# Design review: a nanobody against a Vibrio AMP-binding protein

The target is an AMP-binding protein from Vibrio, possibly a single domain of it.

Target sequence: MAFCVDNIAKAPWKYWAQTSPFSIALKTSTEVLNWQQLSKRIDQYTHYLNDLGVTRGDVLTLVGKNQVETLLFYLASKQLGALAALTMEQPLDKLQGKLATLYRPDPTRFIWFSQECASTFSEHDIQKLKATLLSPPVV

Starting nanobody (both chains are numbered sequentially): EVKLVESGGGLVQPGGSLRLSCAASGSTIIILIMGWYRQTPGKQRDLVADIGYYGSTRYGDSVKGRFTISRDNTKNTVYLQMNSLKPEDTAVYYCYGSRNADSEYWGQGTQVTVSS

Modelled complex:
Amino acid sequence: MAFCVDNIAKAPWKYWAQTSPFSIALKTSTEVLNWQQLSKRIDQYTHYLNDLGVTRGDVLTLVGKNQVETLLFYLASKQLGALAALTMEQPLDKLQGKLATLYRPDPTRFIWFSQECASTFSEHDIQKLKATLLSPPVV
Amino acid sequence: EVKLVESGGGLVQPGGSLRLSCAASGSTIIILIMGWYRQTPGKQRDLVADIGYYGSTRYGDSVKGRFTISRDNTKNTVYLQMNSLKPEDTAVYYCYGSRNADSEYWGQGTQVTVSS
């Protein structure tokens, strides 16, 4: 059977959460996660995006410096068949152009701003992007 | 799907205060802009105040300095503190929400009456 190849290639965190749940998987300046904890967070983000209706062919734009949440959104979007476009902070009209050119004319679009750049934009201007704002799920 | 439920309206004397609340339910979708419009009979709804998810605010000219809008994102709730109320503030107050340019939501309205 293709157990090892499919599990590792598609969702390696699930494999490691089963076989080495308490080994360190991710260490940042602010937190340390073992494989069980990391896998649980990815499932939480996947459930959150699924409840919002994120599906195959949809687009998530992740704006700003990468942080743990960036990785979690990226991996969760991949599990749902959506595209995650990672980009640095830039003027909203440039972000609108990127949203328009990524894929087919009718994907549902979502956007998330990293913590350091979220307060630099007016929501009345963000509204013009025709994208649904994401926020990291709590707990 | 998303439902907005207002509360806190009523009768108050001129110079008094009221606090309106509006809670959003029925979805985990972030409502990017939440706020309040008001309407008197025979007229269109006018913006009173709105507030964005990250805190950007707008106020109608006639309420600036007297009304304060705030938002608790963990409760999906917006609040309007109305001070120094005048008879001209008498209206039905409607909670408003916008997810993005393509989606708007309205509450059923709550009456505010300022009368001596």

All structures and binding effects here are computational predictions, and none comes from experiment.

## 1. S98H

The S98H mutant is predicted to form a worse interface than the reference, meaning the best design so far, which here is the starting nanobody. Ser98, in the binder's CDR3, hydrogen-bonds to Gln127 on a target helix. With histidine there, the complex cannot be modelled with confidence. The imidazole ring may be too bulky for a spot so close to that helix. The reference keeps Ser98.

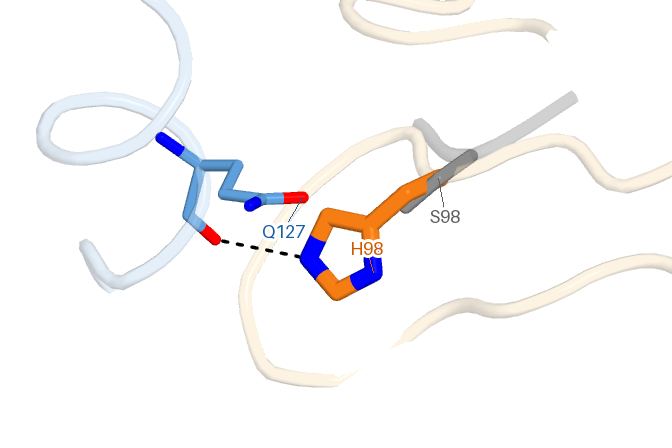
S98H beside target Gln127, with the old side chain in gray, the new one in orange and target residues in blue. Here and below, any dashes link polar atoms that lie close in one sampled model; only those that persist from model to model count as bonds in the text.

## 2. G52N

Engineered into the reference, G52N greatly loosens predicted binding and is set aside. Gly52, in the binder's CDR2, only grazes target Glu123, and the asparagine mutant has no reliable docked arrangement. Binder residues 53 to 55 all hydrogen-bond to Glu123 through their backbone, so a side chain at 52 plausibly crowds the target or bends this loop out of position.

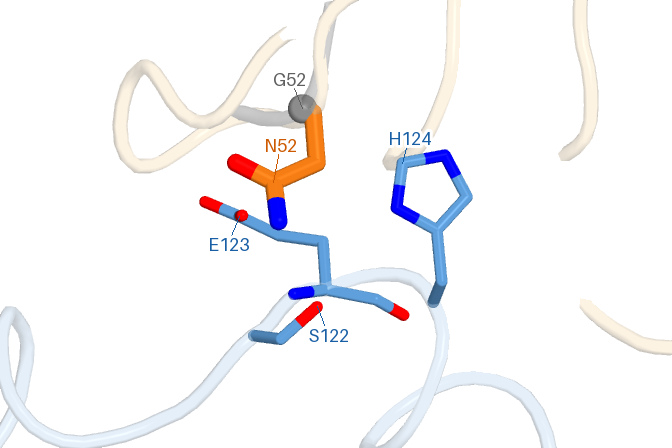
G52N laid onto the reference pose, near target Ser122, Glu123 and His124.

## 3. G52K

The G52K mutant should bind far less avidly than the reference. Lysine might seem a natural partner for target Glu123, which the binder's Gly52 brushes against, but again no dependable complex emerges. A neutral amide and a long cation fare alike, which suggests that space or backbone shape matters more here than charge. Gly52 stays.

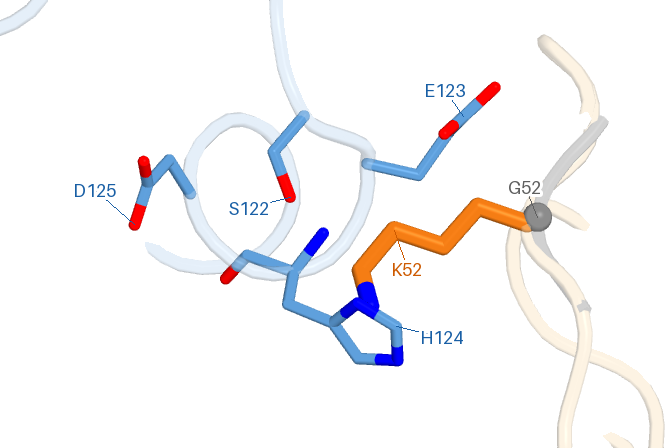
G52K laid onto the reference pose, near target Ser122, Glu123, His124 and Asp125.

## 4. N100R

Versus the reference, N100R is predicted to bind worse. Asn100 of the binder's CDR3 rests against Lys130 and Ala131, in the target loop that follows the helix. Arginine keeps both contacts and adds a hydrogen bond to target Thr132, so the contacts do not explain the decline. A positive charge beside Lys130, or the cost of ordering a long side chain, could be responsible. Asn100 is retained.

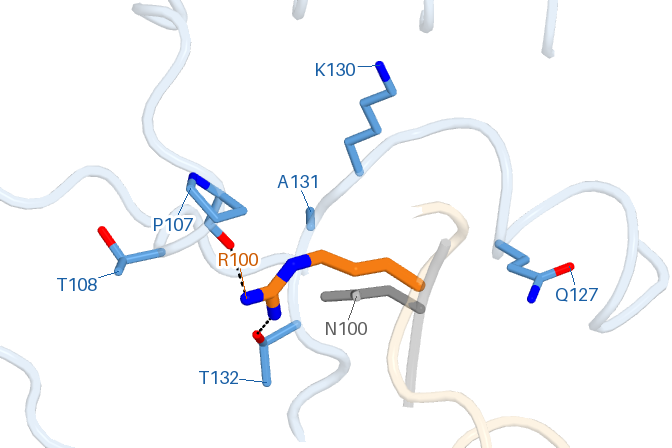
N100R among target Gln127, Lys130, Ala131 and Thr132.

## 5. Y53N

With Y53N in place, the binder is expected to hold the target more loosely. Tyr53 of CDR2 lies against target Leu133 and Ser135 and hydrogen-bonds to the latter. Asparagine keeps only the backbone hydrogen bond to target Glu123. Nearby, binder Ile30 loses target Leu133 and Leu134, and binder Tyr54 loses target Ala118.

CDR3 gains some ground: Tyr96 and Ser98 form new contacts with target Gln127, and Asn100 bonds to target Thr132. These apparently do not make up for the packing lost with the ring, and Tyr53 stays.

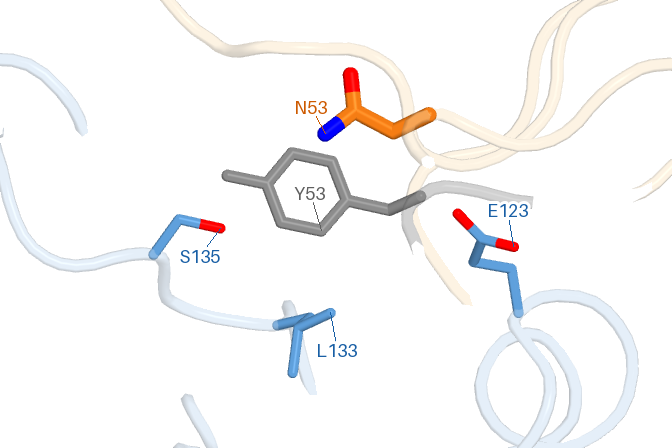
Y53N with target Glu123, Leu133 and Ser135.

## 6. A101L

In terms of predicted binding, A101L is a large step backward from the reference. Ala101, in the binder's CDR3, sits against target Lys130, whereas the leucine mutant cannot be placed reliably on the target. A methyl group probably lets CDR3 lie close to the target loop, and a larger, branched side chain may hold the two apart. The mutation is dropped.

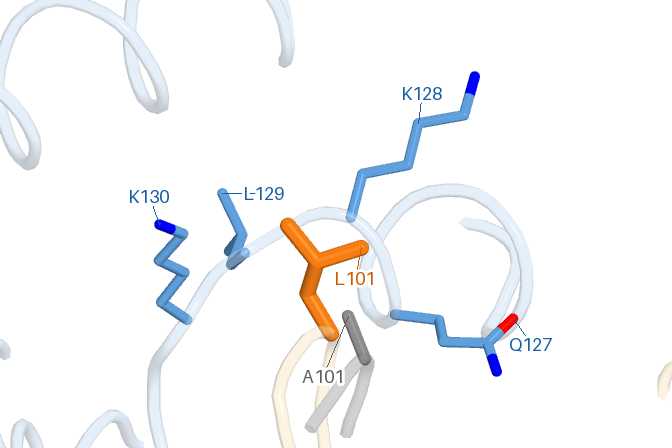
A101L alongside target Gln127, Lys128, Leu129 and Lys130.

## 7. I33A+Y53F

The modelled interface for I33A+Y53F is far worse than that of the reference. Ile33, in the binder's CDR1, covers Glu123 and His124 on the target helix, and alanine removes most of that nonpolar bulk. Phenylalanine keeps the ring at binder position 53 but lacks the hydroxyl available to bond with target Ser135. The mutant yields no trustworthy complex, and the blame cannot be divided between the two mutations. Neither is kept.

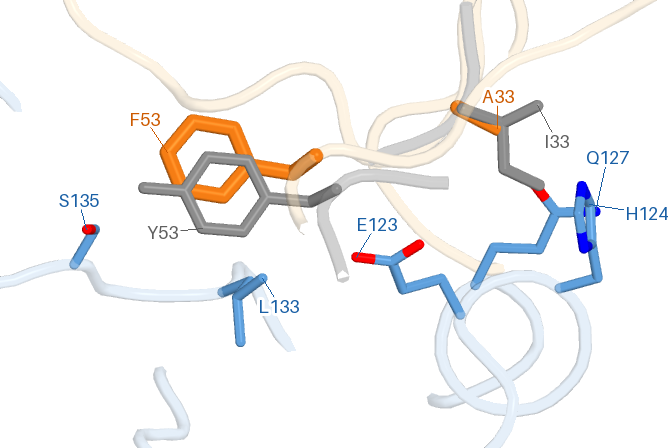
I33A+Y53F with target Glu123, His124, Gln127, Leu133 and Ser135.

## 8. I33N+G52S

Introduced together, I33N+G52S sharply weaken predicted binding, and both are discarded. Asparagine puts a polar amide where binder Ile33 packs against target Glu123 and His124, while serine adds a side chain where binder Gly52 skims Glu123. The modelling settles on no convincing arrangement. This agrees with the earlier Gly52 mutants, although it does not show that serine alone would be harmful.

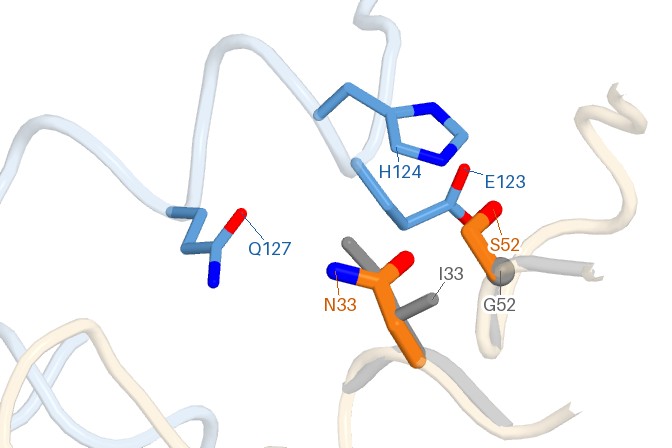
I33N+G52S laid onto the reference pose, near target Glu123, His124 and Gln127.

## 9. Y96S

The Y96S mutant should bind much more weakly than the reference. Tyr96, at the base of the binder's CDR3, makes only glancing contact with target Gln127, yet replacing it with serine leaves the docking uncertain. So light a contact does not account for so large a loss. The ring may support the nanobody's own binding surface, and it is retained.

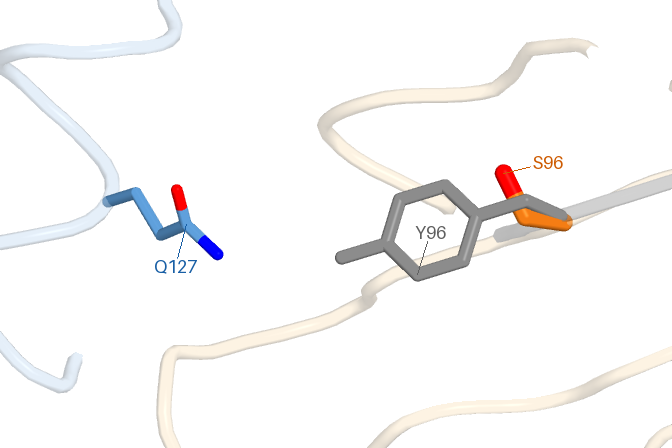
Y96S laid onto the reference pose, near target Gln127.

## 10. Y53R

Compared with the reference, Y53R is predicted to bind worse and is not adopted. Arginine preserves both the backbone hydrogen bond to target Glu123 and a hydrogen bond to target Ser135, but it loses the tyrosine's packing on Leu133 and Ser135. The surroundings shift as they do for Y53N: binder Ile30 and Tyr54 lose packing while CDR3 gains contacts. A bond to Ser135 therefore seems insufficient, and the broad aromatic face is probably the more valuable feature.

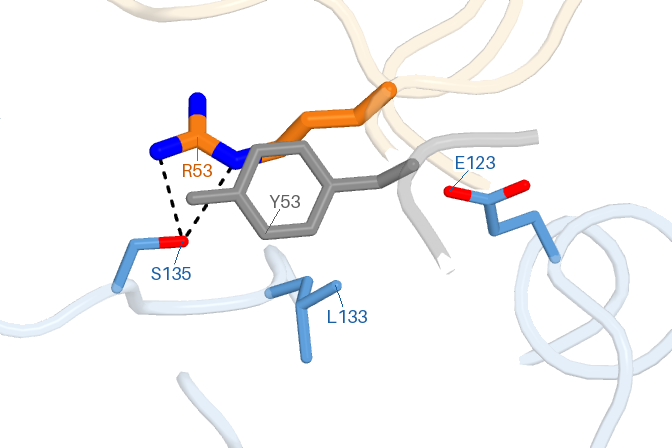
Y53R with target Glu123, Leu133 and Ser135.

## 11. I30V

Once I30V is adopted, the binder is expected to hold the target more tightly. Ile30, in CDR1, lies across target Leu133, Leu134 and Ser135. Valine, one carbon shorter, stays on Leu133 and Ser135 and gives up Leu134. The contacts offer no direct explanation for the gain, though a smaller branched side chain may seat more comfortably against this loop. The I30V mutant becomes the reference.

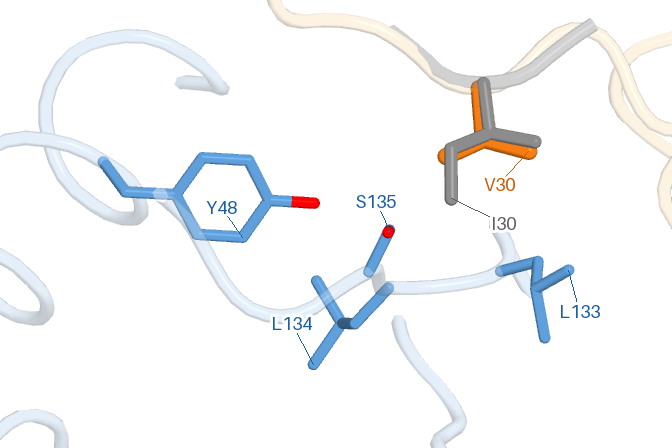
I30V among target Tyr48, Leu133, Leu134 and Ser135.

## 12. Y53I+D102S

For predicted binding, Y53I+D102S is a step backward from the reference. Isoleucine at binder position 53 keeps the backbone bond to target Glu123 but makes none of the tyrosine's contacts with Leu133 and Ser135. In CDR3, Asp102 lies against target Lys130, while serine hardly reaches it and lacks the complementary charge. Binder Arg99 also slips off target Thr132. Either mutation could cause the decline, and neither is carried forward.

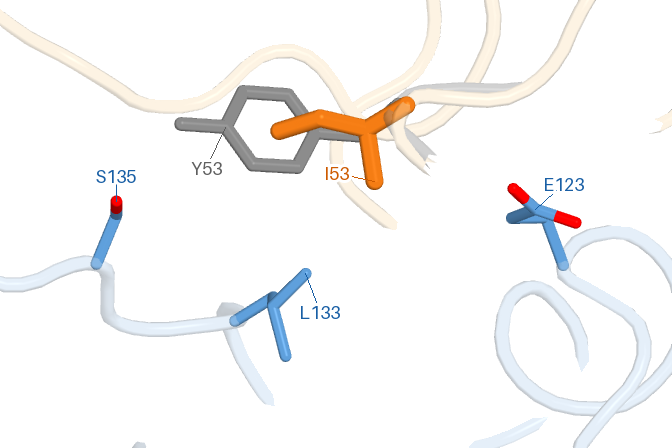
Y53I with target Glu123, Leu133 and Ser135.

## 13. N100G

The predicted interface of N100G is worse than that of the reference. In the current reference, binder Asn100 packs against target Ala131 and hydrogen-bonds to its backbone. Glycine does neither and merely brushes target Gln127. Binder Arg99 loses target Thr132, and binder Ala101 loses a backbone-to-backbone bond with Gln127, although binder Leu32 picks up target Leu133.

With both arginine and glycine faring worse, a compact amide appears well suited to holding CDR3 against this loop. Asn100 stays.

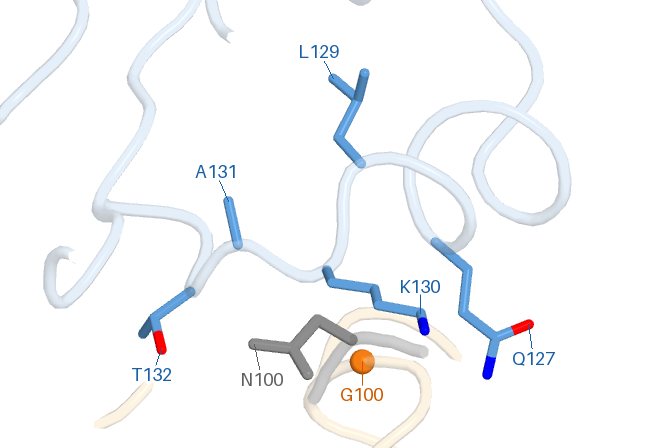
N100G with target Gln127, Leu129, Lys130, Ala131 and Thr132.

## 14. L32V+Y53W

Built into the reference, L32V+Y53W tightens predicted binding. Leu32, in the binder's CDR1, contacts Glu123, Ile126 and Gln127 on the target helix, and valine keeps these while also touching Leu133. Tryptophan at binder position 53 retains the backbone bond to target Glu123 and the packing on Ser135, but loses the hydrogen bond to Ser135 and the contact with Leu133.

Elsewhere, binder Ser56 gains a backbone bond to target Glu123, and binder Ala101 bonds backbone to backbone with target Leu129. Binder Val30 leaves target Ser135, and binder Asp102 leaves target Lys130. The new backbone bonds suggest a snugger overall fit, but neither mutation can be credited alone. Both enter the reference.

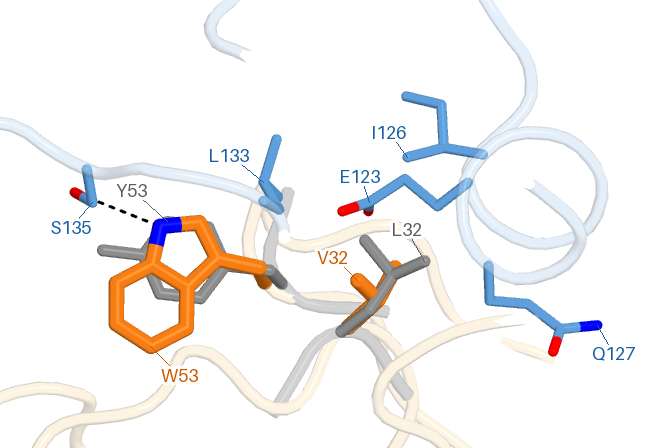
L32V+Y53W with target Glu123, Ile126, Gln127, Leu133 and Ser135.

## 15. S98D

The S98D mutant should bind far less avidly than the reference. Binder Ser98 now both packs against and hydrogen-bonds to target Gln127. Aspartate could in principle accept a hydrogen bond from glutamine, yet the mutant gives no credible bound structure. Like histidine, it is larger than serine, and its charge would be costly to bury in a tight space. It is not kept.

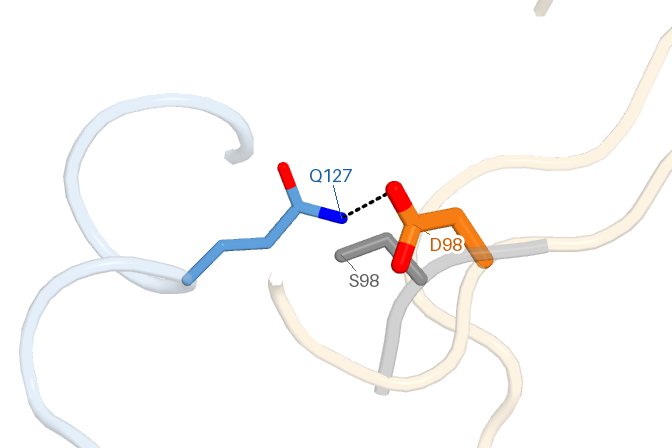
S98D beside target Gln127.

## 16. S98G

Versus the reference, S98G is predicted to bind better and becomes the new reference. Glycine gives up the serine's hydrogen bond and scarcely touches target Gln127, while binder Tyr96 forms a hydrogen bond to that glutamine instead. The same Tyr96 bond appears in the Y53N and Y53R mutants, so it is no guarantee of a gain. Taken with histidine and aspartate, the result suggests that position 98 mainly needs to leave room for Gln127.

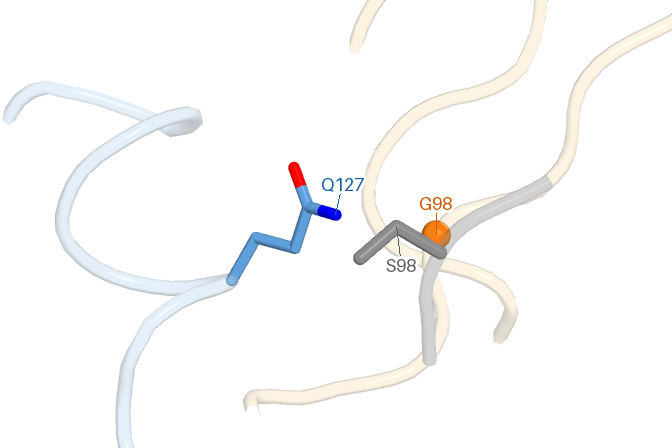
S98G beside target Gln127.

## 17. V32E

With V32E in place, the binder is expected to hold the target far more loosely. Binder Val32 nestles among target Glu123, Ile126, Gln127 and Leu133, where helix and loop lie side by side. The glutamate mutant cannot be docked with any confidence. It would place a carboxylate against nonpolar side chains and near the like charge of Glu123, which probably explains why leucine and valine suit the site better. Val32 stays.

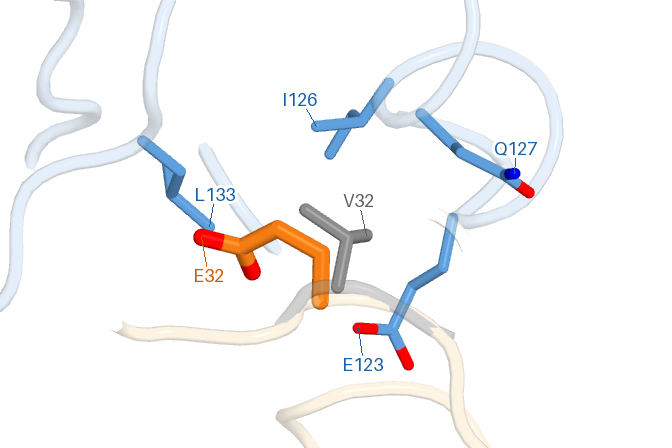
V32E laid onto the reference pose, near target Glu123, Ile126, Gln127 and Leu133.

## 18. I33S

In terms of predicted binding, I33S falls behind the reference. Binder Ile33 spans target Glu123, His124 and Gln127, and serine trades all that packing for a hydrogen bond to Gln127. Nonpolar coverage of the helix seems to be worth more than the polar contact, a reading that also fits the paired mutants carrying I33A and I33N. Ile33 is retained.

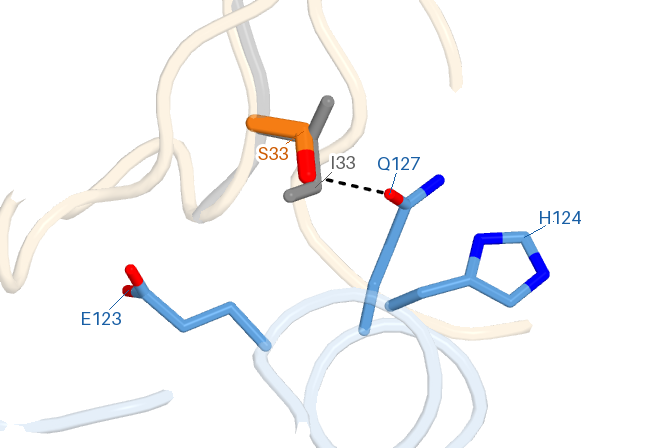
I33S with target Glu123, His124 and Gln127.

## The resulting design

The best design overall is I30V+L32V+Y53W+S98G. It is predicted to bind far better than the starting nanobody, and its interface is modelled with confidence.

Final sequence: EVKLVESGGGLVQPGGSLRLSCAASGSTIVIVIMGWYRQTPGKQRDLVADIGWYGSTRYGDSVKGRFTISRDNTKNTVYLQMNSLKPEDTAVYYCYGGRNADSEYWGQGTQVTVSS

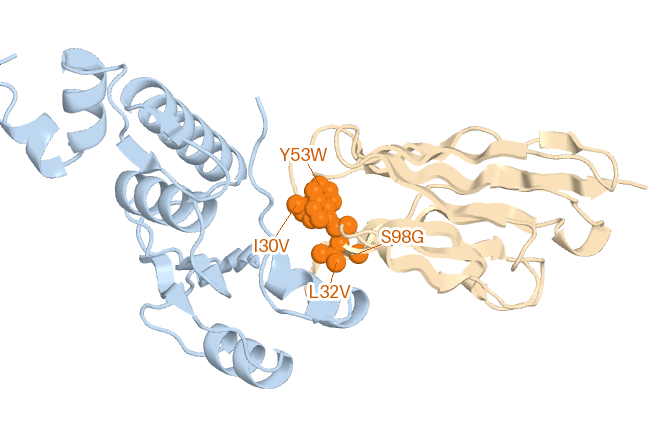
The whole final complex, with the target in pale blue, the binder in pale orange and the side chains that differ from the start as orange spheres.

## What this target wants from a binder

The predictions favor a close fit to the target helix bearing Glu123, His124 and Gln127, and to the loop that follows through Ser135. Target Glu123 takes backbone hydrogen bonds from binder residues 53 to 56, and target His124 bonds to binder Asp50 and Arg58. Target Gln127 bonds to binder Tyr96, Glu104 and the Ala101 backbone. Of these binder positions, only 53, 96 and 101 were varied, so the roles of the others rest on the modelled structure alone.

In CDR1, the predictions favor branched nonpolar side chains: valine at 30 and 32 against target Leu133, and isoleucine at 33 over the helix. In CDR2, they favor glycine at 52 and a large aromatic at 53 against target Ser135, with the caveat that Trp53 and Val32 were only tested together. In CDR3, they favor tyrosine at 96, glycine at 98, asparagine at 100 to engage target Ala131 and Thr132, and alanine at 101.

They argue against added bulk at binder positions 52, 98 and 101, acidic side chains at 32 and 98, and stripping the ring from 53 or 96. Above all, they favor close packing and backbone contact over an extra side-chain hydrogen bond.